Side-chain recognition of a mycobacterial STAS domain protein

The site on this STAS domain-containing protein from Mycobacterium posed a problem of mixed chemistry. Leucines and aromatic rings lay among arginines, histidines and backbone groups, so a binder had to cover nonpolar surface while accommodating polar neighbors that could otherwise bond to water. The starting design was a 63-residue minibinder that met the site mainly through two helices. None of these binders was made or assayed; all structures and binding effects were computed.

Target sequence: MTALYRHEEPRSRYVIDCHGAQVHVHARSLATVLRLEGQIDTSNAGAVAQAIRHFARLRAPLVVDVSGLDFLGSAGLRMLLRLHVEQQQAQLHCNVVSGAALRRLTRVVTDHGLPVVDSVPEALRHTHDFIHARRRFLSGLARQREPQRETRRPLEAAEGH

Starting binder: GIEITITIKGSDDDAFEEAQEVLFDLLDKLSEEEFEEVREAYNYALADSPDDESAKLTIKVKQ

Predicted structure:
């Protein structure tokens, strides 16, 4: 019985068919999660990249999940590397969830630079920590530009409590 | 036209998740320029708003 599936993960609303591969798109917490299934080789790496770029137009933090991928060829690895450069140039926070298909290639290509993590929950934690650290930094800059002595007295104290 | 208003607090992850789903639906319906305006509002709320303030995201779809 499927009652164990009450962990309430959202079903993908978007599945993009890339001939031999599929891109499943979810909104999860602060991130766009793109789960890749099937096989990625020279014949479809361009289509997979285009599907990822389409949803990356939002510029929310990205999680590219390749943990369930059956096969990733060298064209697929080059596609991930190119996308990562684009994401860094756009200052997008990105995580790649690894799996057997990716690890087979990264054992050989060791200086790849991809932001690899072991699971989607770990990727979401990294995303959360990144966003909240950025918010705290920006909030601190805003407070530094105001006169701190005058703004620290609450109006309630001024009302004679 | 259709107007969608989403009020987002900086700490309300569920509201950001819901806003993403709305914005995914709009990717094919808006011009690049129209989507850029909505994207900028979303990303300001996501990363640049102080935690203790609500951000309002208004999405207009012109017929």
């Amino acid at each position: 019985m499927t009652a164990l599936y009450r962990h309430e993960e959202p079903r993908s609303r978007y599945v993009i068919d890339c001939h031999g591969a599929q891109v499943h798109v979810h909104a999860r917490s602060l991130a766009t999660v793109l789960r890749l299934e099937g096989q990625i080789d020279t014949s479809n790496a361009g289509a997979v990249a285009q599907a990822i770029r389409h949803f990356a137009r939002l510029r929310a933090p990205l999680v590219v999940d390749v943990s369930g991928l059956d096969f990733l060829g060298s064209a697929g690895l080059r596609m991930l590397l190119r996308l990562h450069v684009e994401q860094q140039q756009a200052q997008l926070h990105c995580n790649v969830v690894s799996g057997a298909a990716l690890r087979r290639l990264t054992r050989v290509v060791t200086d790849h630079g991809l932001p690899v993590v072991d699971s989607v929950p770990e990727a979401l934690r990294h995303t959360h920590d990144f966003i909240h650290a950025r918010r705290r930094f920006l909030s601190g800059l805003a407070r530094q530009r105001e006169p701190q002595r005058e703004t620290r007295r609450p109006l309630e104290a001024a009302e004679g409590h | 036209g259709i107007e969608i208003t989403i009020t987002i607090k900086g700490s309300d992850d569920d509201a950001f998740e819901e806003a993403q789903e709305v914005l995914f639906d709009l990717l094919d319906k808006l011009s690049e320029e129209e989507f850029e305006e909505v994207r900028e509002a979303y990303n300001y709320a996501l990363a640049d708003s102080p935690d203790d303030e609500s951000a309002k995201l208004t999405i207009k779809v012109k017929q």

Trial 1. Q20K with N43P was predicted to impair binding severely. Gln20, in the binder's first helix, had hydrogen-bonded to target Thr32 and the backbone of Ser29, Ala31 and Thr32. Binder Asn43, in the second helix, had bonded to the backbone of target Leu58. The variant had no reliable pose. Lysine cannot both donate and accept hydrogen bonds as an amide does, and proline disrupts helices, so either could have been responsible.

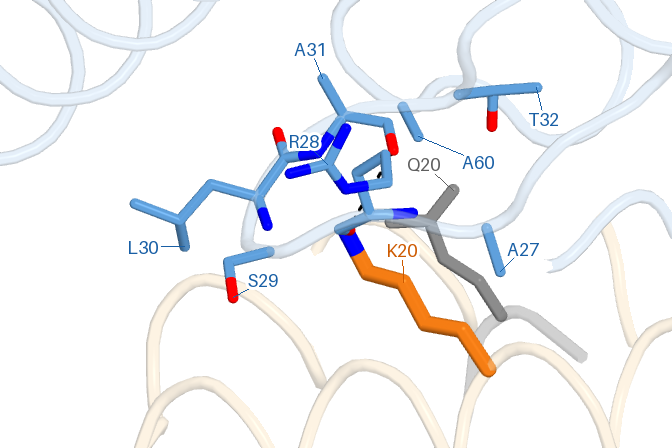
Q20K near target Ser29, Ala31 and Thr32, with the old side chain in gray, the new in orange and target residues in blue. Each close-up shows one of several predicted models, with close polar atoms joined by dashes; some don't hold up in repeat predictions, and the text doesn't count them.

Trial 2. Compared with the running best, A45G produced much looser predicted binding. Binder Ala45, in the second helix, had only grazed target Arg135, yet the complex could no longer be modelled with confidence. So slight a contact did not explain the loss; glycine's flexibility may have destabilized the helix.

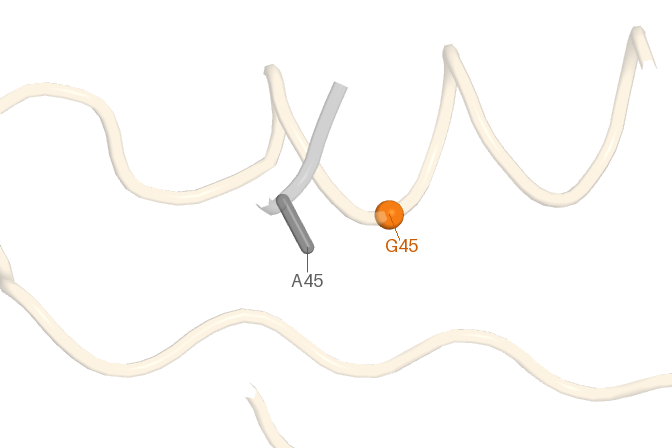
A45G, overlaid on the earlier pose, with no target residue near enough to draw.

Trial 3. For D51V, the predicted direction of binding was sharply downward. Binder Asp51, in a loop, had made only marginal contact with target Ser139, and the valine variant found no dependable placement. The contacts left this unexplained, although a branched, nonpolar residue may have suited the loop poorly.

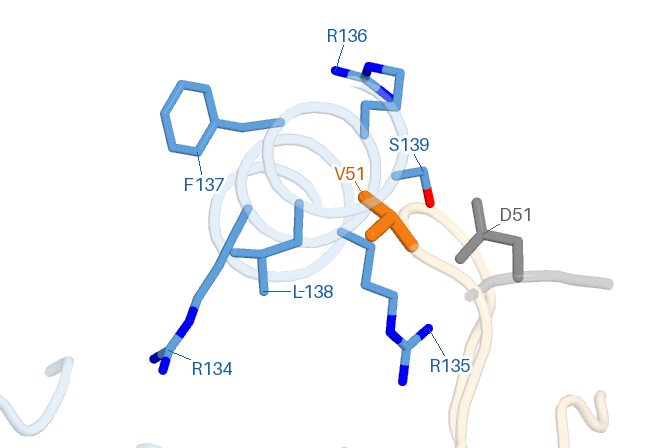
D51V, overlaid on the earlier pose, near target Arg134 through Ser139.

Trial 4. L27S with N43Q was expected to weaken binding greatly. Leu27, in the binder's first helix, had rested against target His54, Phe55 and Arg57, while binder Asn43 had bonded to the backbone of target Leu58. No credible pose remained. Serine offered little nonpolar surface and glutamine placed its amide one carbon farther out, but their effects were not separated.

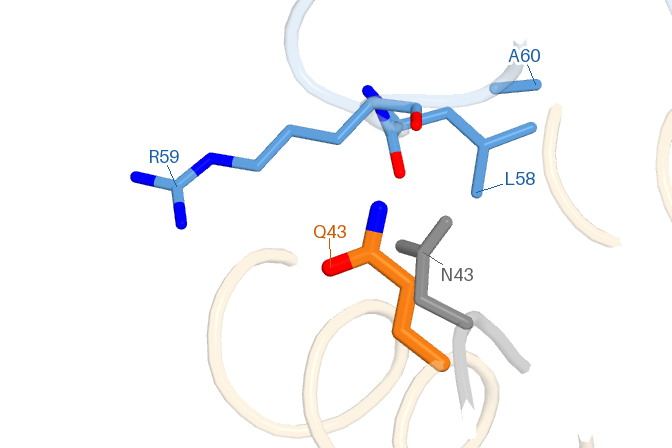
N43Q, overlaid on the earlier pose, beside target Leu58, Arg59 and Ala60.

Trial 5. D25Q, D28E and L46A together gave far looser predicted binding than the running best. In the binder's first helix, Asp25 and Asp28 had hydrogen-bonded to target Tyr14 and His54, respectively; in its second, Leu46 had covered target Leu30 and Ile131. The variant's placement was uncertain. Either lengthening the polar side chains or shortening the nonpolar one could have spoiled the fit.

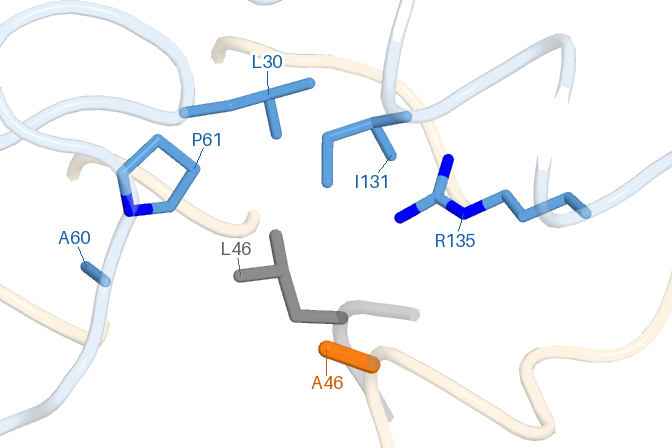
L46A, overlaid on the earlier pose, near target Leu30, Ile131 and Arg135.

Trial 6. With L27M, predicted binding moved upward. Binder Met27 kept leucine's packing against target His54 and Phe55 but lost its contacts with Arg57. Meanwhile, binder Asp13 and Phe16 moved from target Leu30 to Ser29. The flexible thioether may have fitted the two rings more comfortably, though the contacts showed no obvious gain. This variant became the running best.

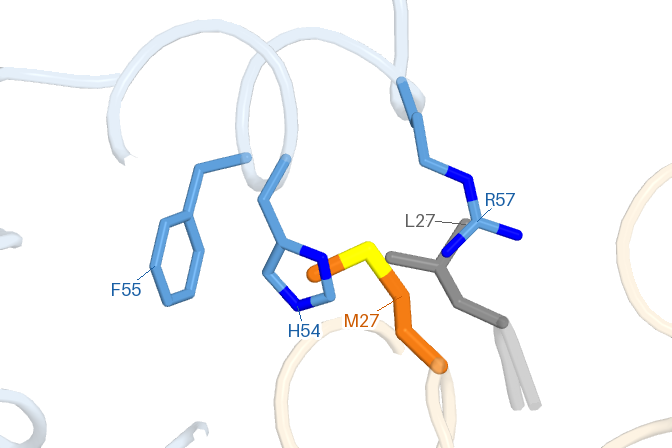
L27M beside target His54, Phe55 and Arg57.

Trial 7. M27Q severely impaired modelled binding. The packing of binder Met27 on target His54 and Phe55 gave way to a complex with no trustworthy pose. Because glutamine is about as long as methionine, the result suggested that this position needed nonpolar character as well as reach.

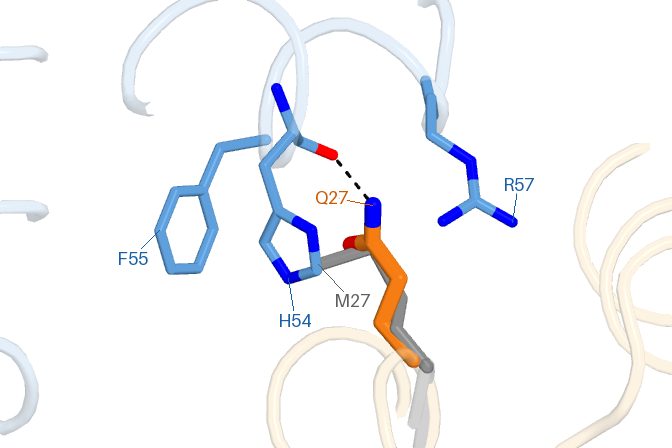
M27Q beside target His54, Phe55 and Arg57.

Trial 8. Against the running best, E17S, F24V and M27Y produced much looser predicted binding. All three lay in the binder's first helix. Glu17 had bonded to the backbone of target Ser29, Phe24 had spanned target Tyr14, Val25, Thr32, Phe55 and Leu58, and Met27 had met target His54 and Phe55. No convincing complex emerged. Serine may have been too short, valine too small or tyrosine too bulky.

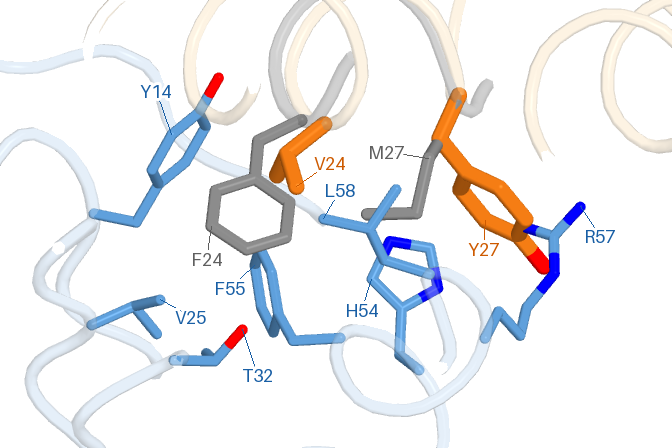
F24V and M27Y, overlaid on the earlier pose, near target Tyr14, His54, Phe55 and Leu58.

Trial 9. For A47Y with D48E, the predicted direction was upward. In the binder's second helix, Ala47 had scarcely reached the target, whereas Tyr47 lay against target Ile131 and Arg134 and hydrogen-bonded to the backbone of Arg59. Binder Glu48 kept aspartate's contact with target Leu138 but lost its salt bridge to Arg134, and the pose shifted. A ring tipped with a hydroxyl plausibly suited this mixed surface, although the two substitutions were not tested apart. Both were carried forward.

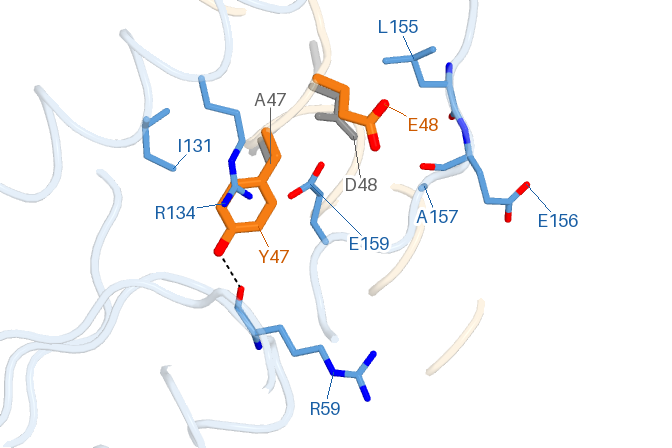
A47Y and D48E with target residues including Arg59, Ile131 and Arg134.

Trial 10. L46D with E48N was predicted to weaken binding greatly. Binder Asp46 formed a salt bridge to target Arg135 but gave up leucine's packing on Leu30, Ala60 and Ile131. Binder Asn48 hardly reached target Leu138, and binder Tyr47 lost its hydrogen bond. The new ion pair apparently could not repay these losses, perhaps because it put a carboxylate beside nonpolar groups.

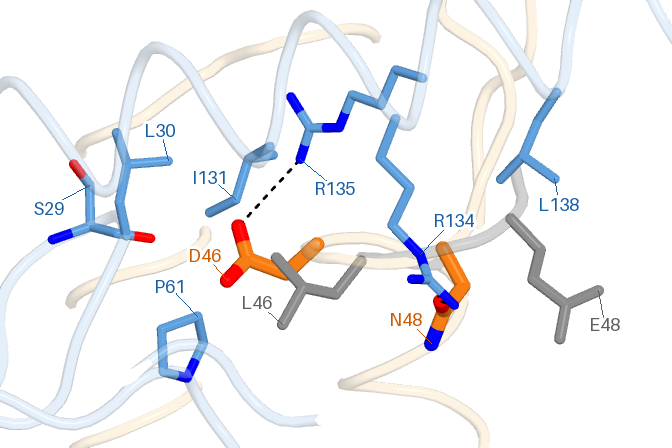
L46D and E48N near target Leu30, Ile131, Arg135 and Leu138.

Trial 11. M27L, E48D and S49A produced predicted binding about equivalent to that of the running best, which was retained. Binder Leu27 regained its backbone hydrogen bond to target Arg57, and binder Asp48 its salt bridge to target Arg134. In the binder's loop, Ala49 only brushed target Arg135, as serine had. Since Tyr47 remained while two earlier substitutions were reversed, it seemed the likelier source of the predicted gain in trial 9, and methionine's edge over leucine appeared to depend on context.

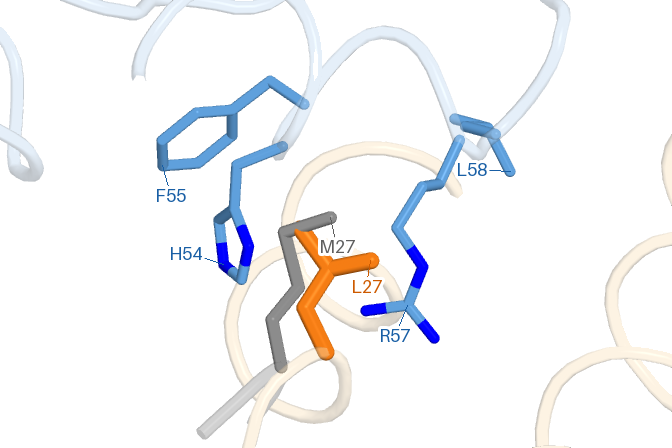
M27L beside target His54, Phe55, Arg57 and Leu58.

Trial 12. With G10P and D13E, predicted binding moved in neither direction, and the pair was not kept. In a binder loop, Pro10 preserved glycine's backbone hydrogen bond to target Arg135. In the first helix, Glu13 still touched target Leu30 and added a hydrogen bond to Ser29. Losses elsewhere, including a salt bridge that binder Asp51 had by then formed with target Arg135, may have offset it.

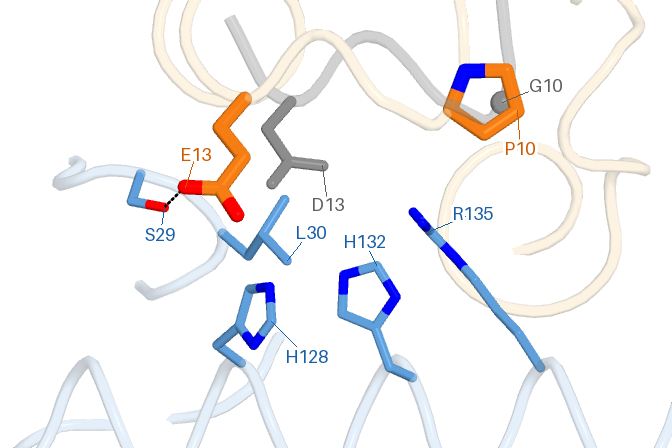
G10P and D13E near target Ser29, Leu30 and Arg135.

Trial 13. R39V made little difference to computed binding. Arg39, in the binder's second helix, had lain against target Leu58 and close to the like charge of Arg59. Valine kept the Leu58 contact, and binder Glu36 paired with target Arg59, but binder Tyr42 lost touch with target Leu58. These changes apparently balanced, and the running best stood.

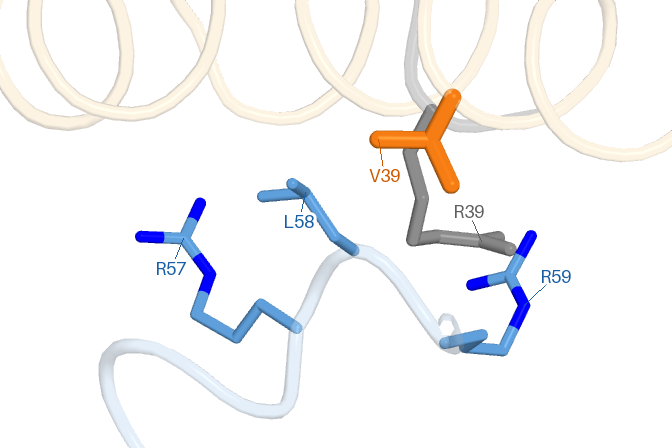
R39V beside target Arg57, Leu58 and Arg59.

Trial 14. D13E alone gave much the same predicted binding as the running best and was set aside. Binder Glu13 kept aspartate's contact with target Leu30 and added hydrogen bonds to Ser29 and His128. Such bonds may have done little more than replace those made with water.

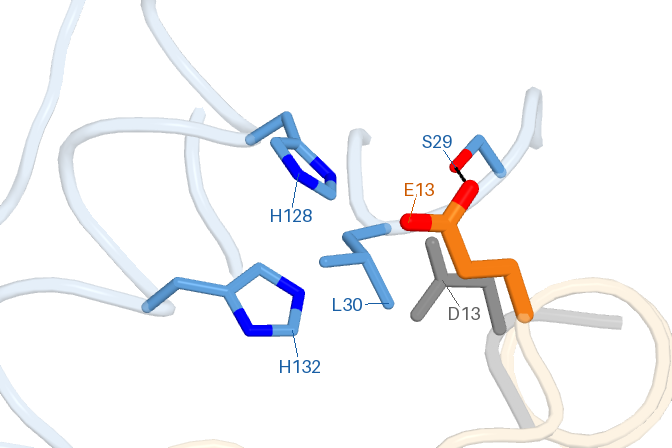
D13E near target Ser29, Leu30, His128 and His132.

Trial 15. For A15G, predicted binding stayed level. Position 15, in the binder's first helix, made no lasting target contact as either residue, although binder Met27 lost a contact it had regained with target Arg57. Glycine was tolerated here, unlike at position 45, but was not adopted.

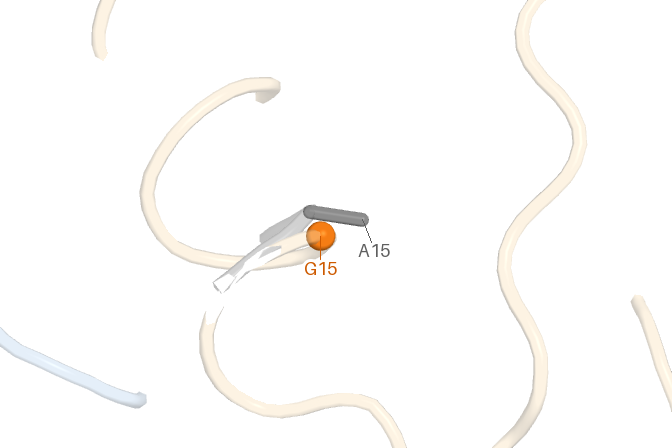
A15G, with no target residue near enough to draw.

Trial 16. D13Y, L23I and R39V together were predicted to improve binding. Where binder Asp13 had touched only target Leu30, Tyr13 spread across Ser29, Leu30, His128 and His132 and hydrogen-bonded to His132. Ile23, in the binder's first helix, kept leucine's contact with target Leu58, while binder Val39 met target Leu58 and Arg59 without a repelling charge. The broad ring was an attractive explanation, since R39V alone had been neutral, but isoleucine or the combination could also have contributed. All three were kept.

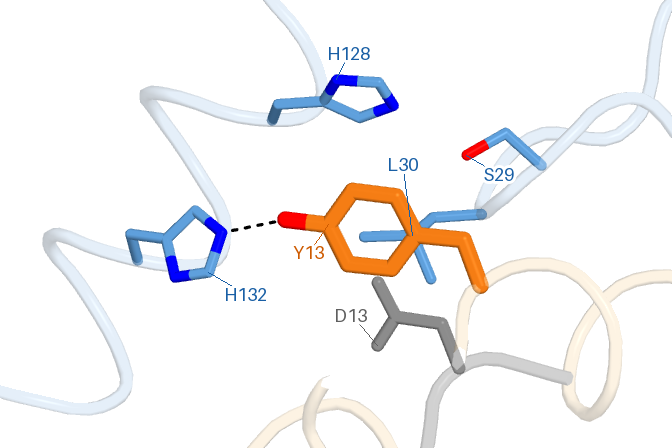
D13Y near target Ser29, Leu30, His128 and His132.

The best design overall came from trial 16 and carried D13Y, L23I, L27M, R39V, A47Y and D48E. It had a confidently modelled interface and was predicted to bind far better than the starting design.

Final binder: GIEITITIKGSDYDAFEEAQEVIFDLMDKLSEEEFEEVVEAYNYALYESPDDESAKLTIKVKQ

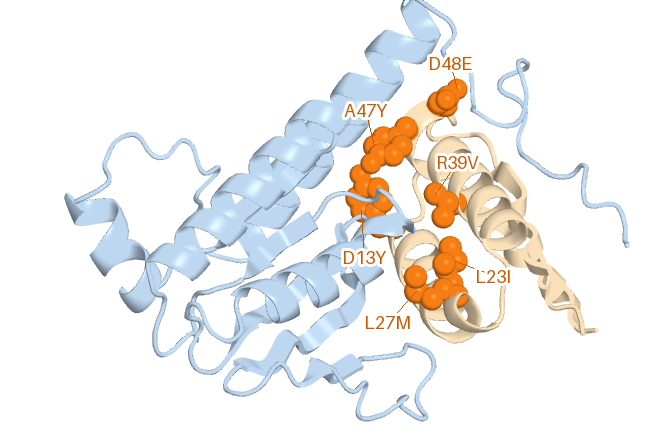
The final complex, with the target in pale blue, the binder in pale orange and side chains differing from the start as orange spheres.

The predictions favored a nonpolar center with polar anchors around it. Binder position 27 called for methionine or leucine against target His54 and Phe55. The best design also kept binder Phe24 against target Tyr14, Phe55 and Leu58, and binder Leu46 against target Leu30 and Ile131. Tyrosines at binder positions 13 and 47, each combining packing with a hydrogen bond, accompanied predicted gains. Binder Glu17, Gln20 and Asn43 bonded to the target's backbone, and binder Asp25 to target Tyr14, though none was varied alone.

The predictions disfavored glutamine at binder position 27, glycine at 45 and valine at 51, as well as combinations that shrank Phe24 or Leu46 or replaced Gln20 or Asn43. Extra hydrogen bonds at position 13, or removal of the like charge at 39, brought no predicted benefit on their own.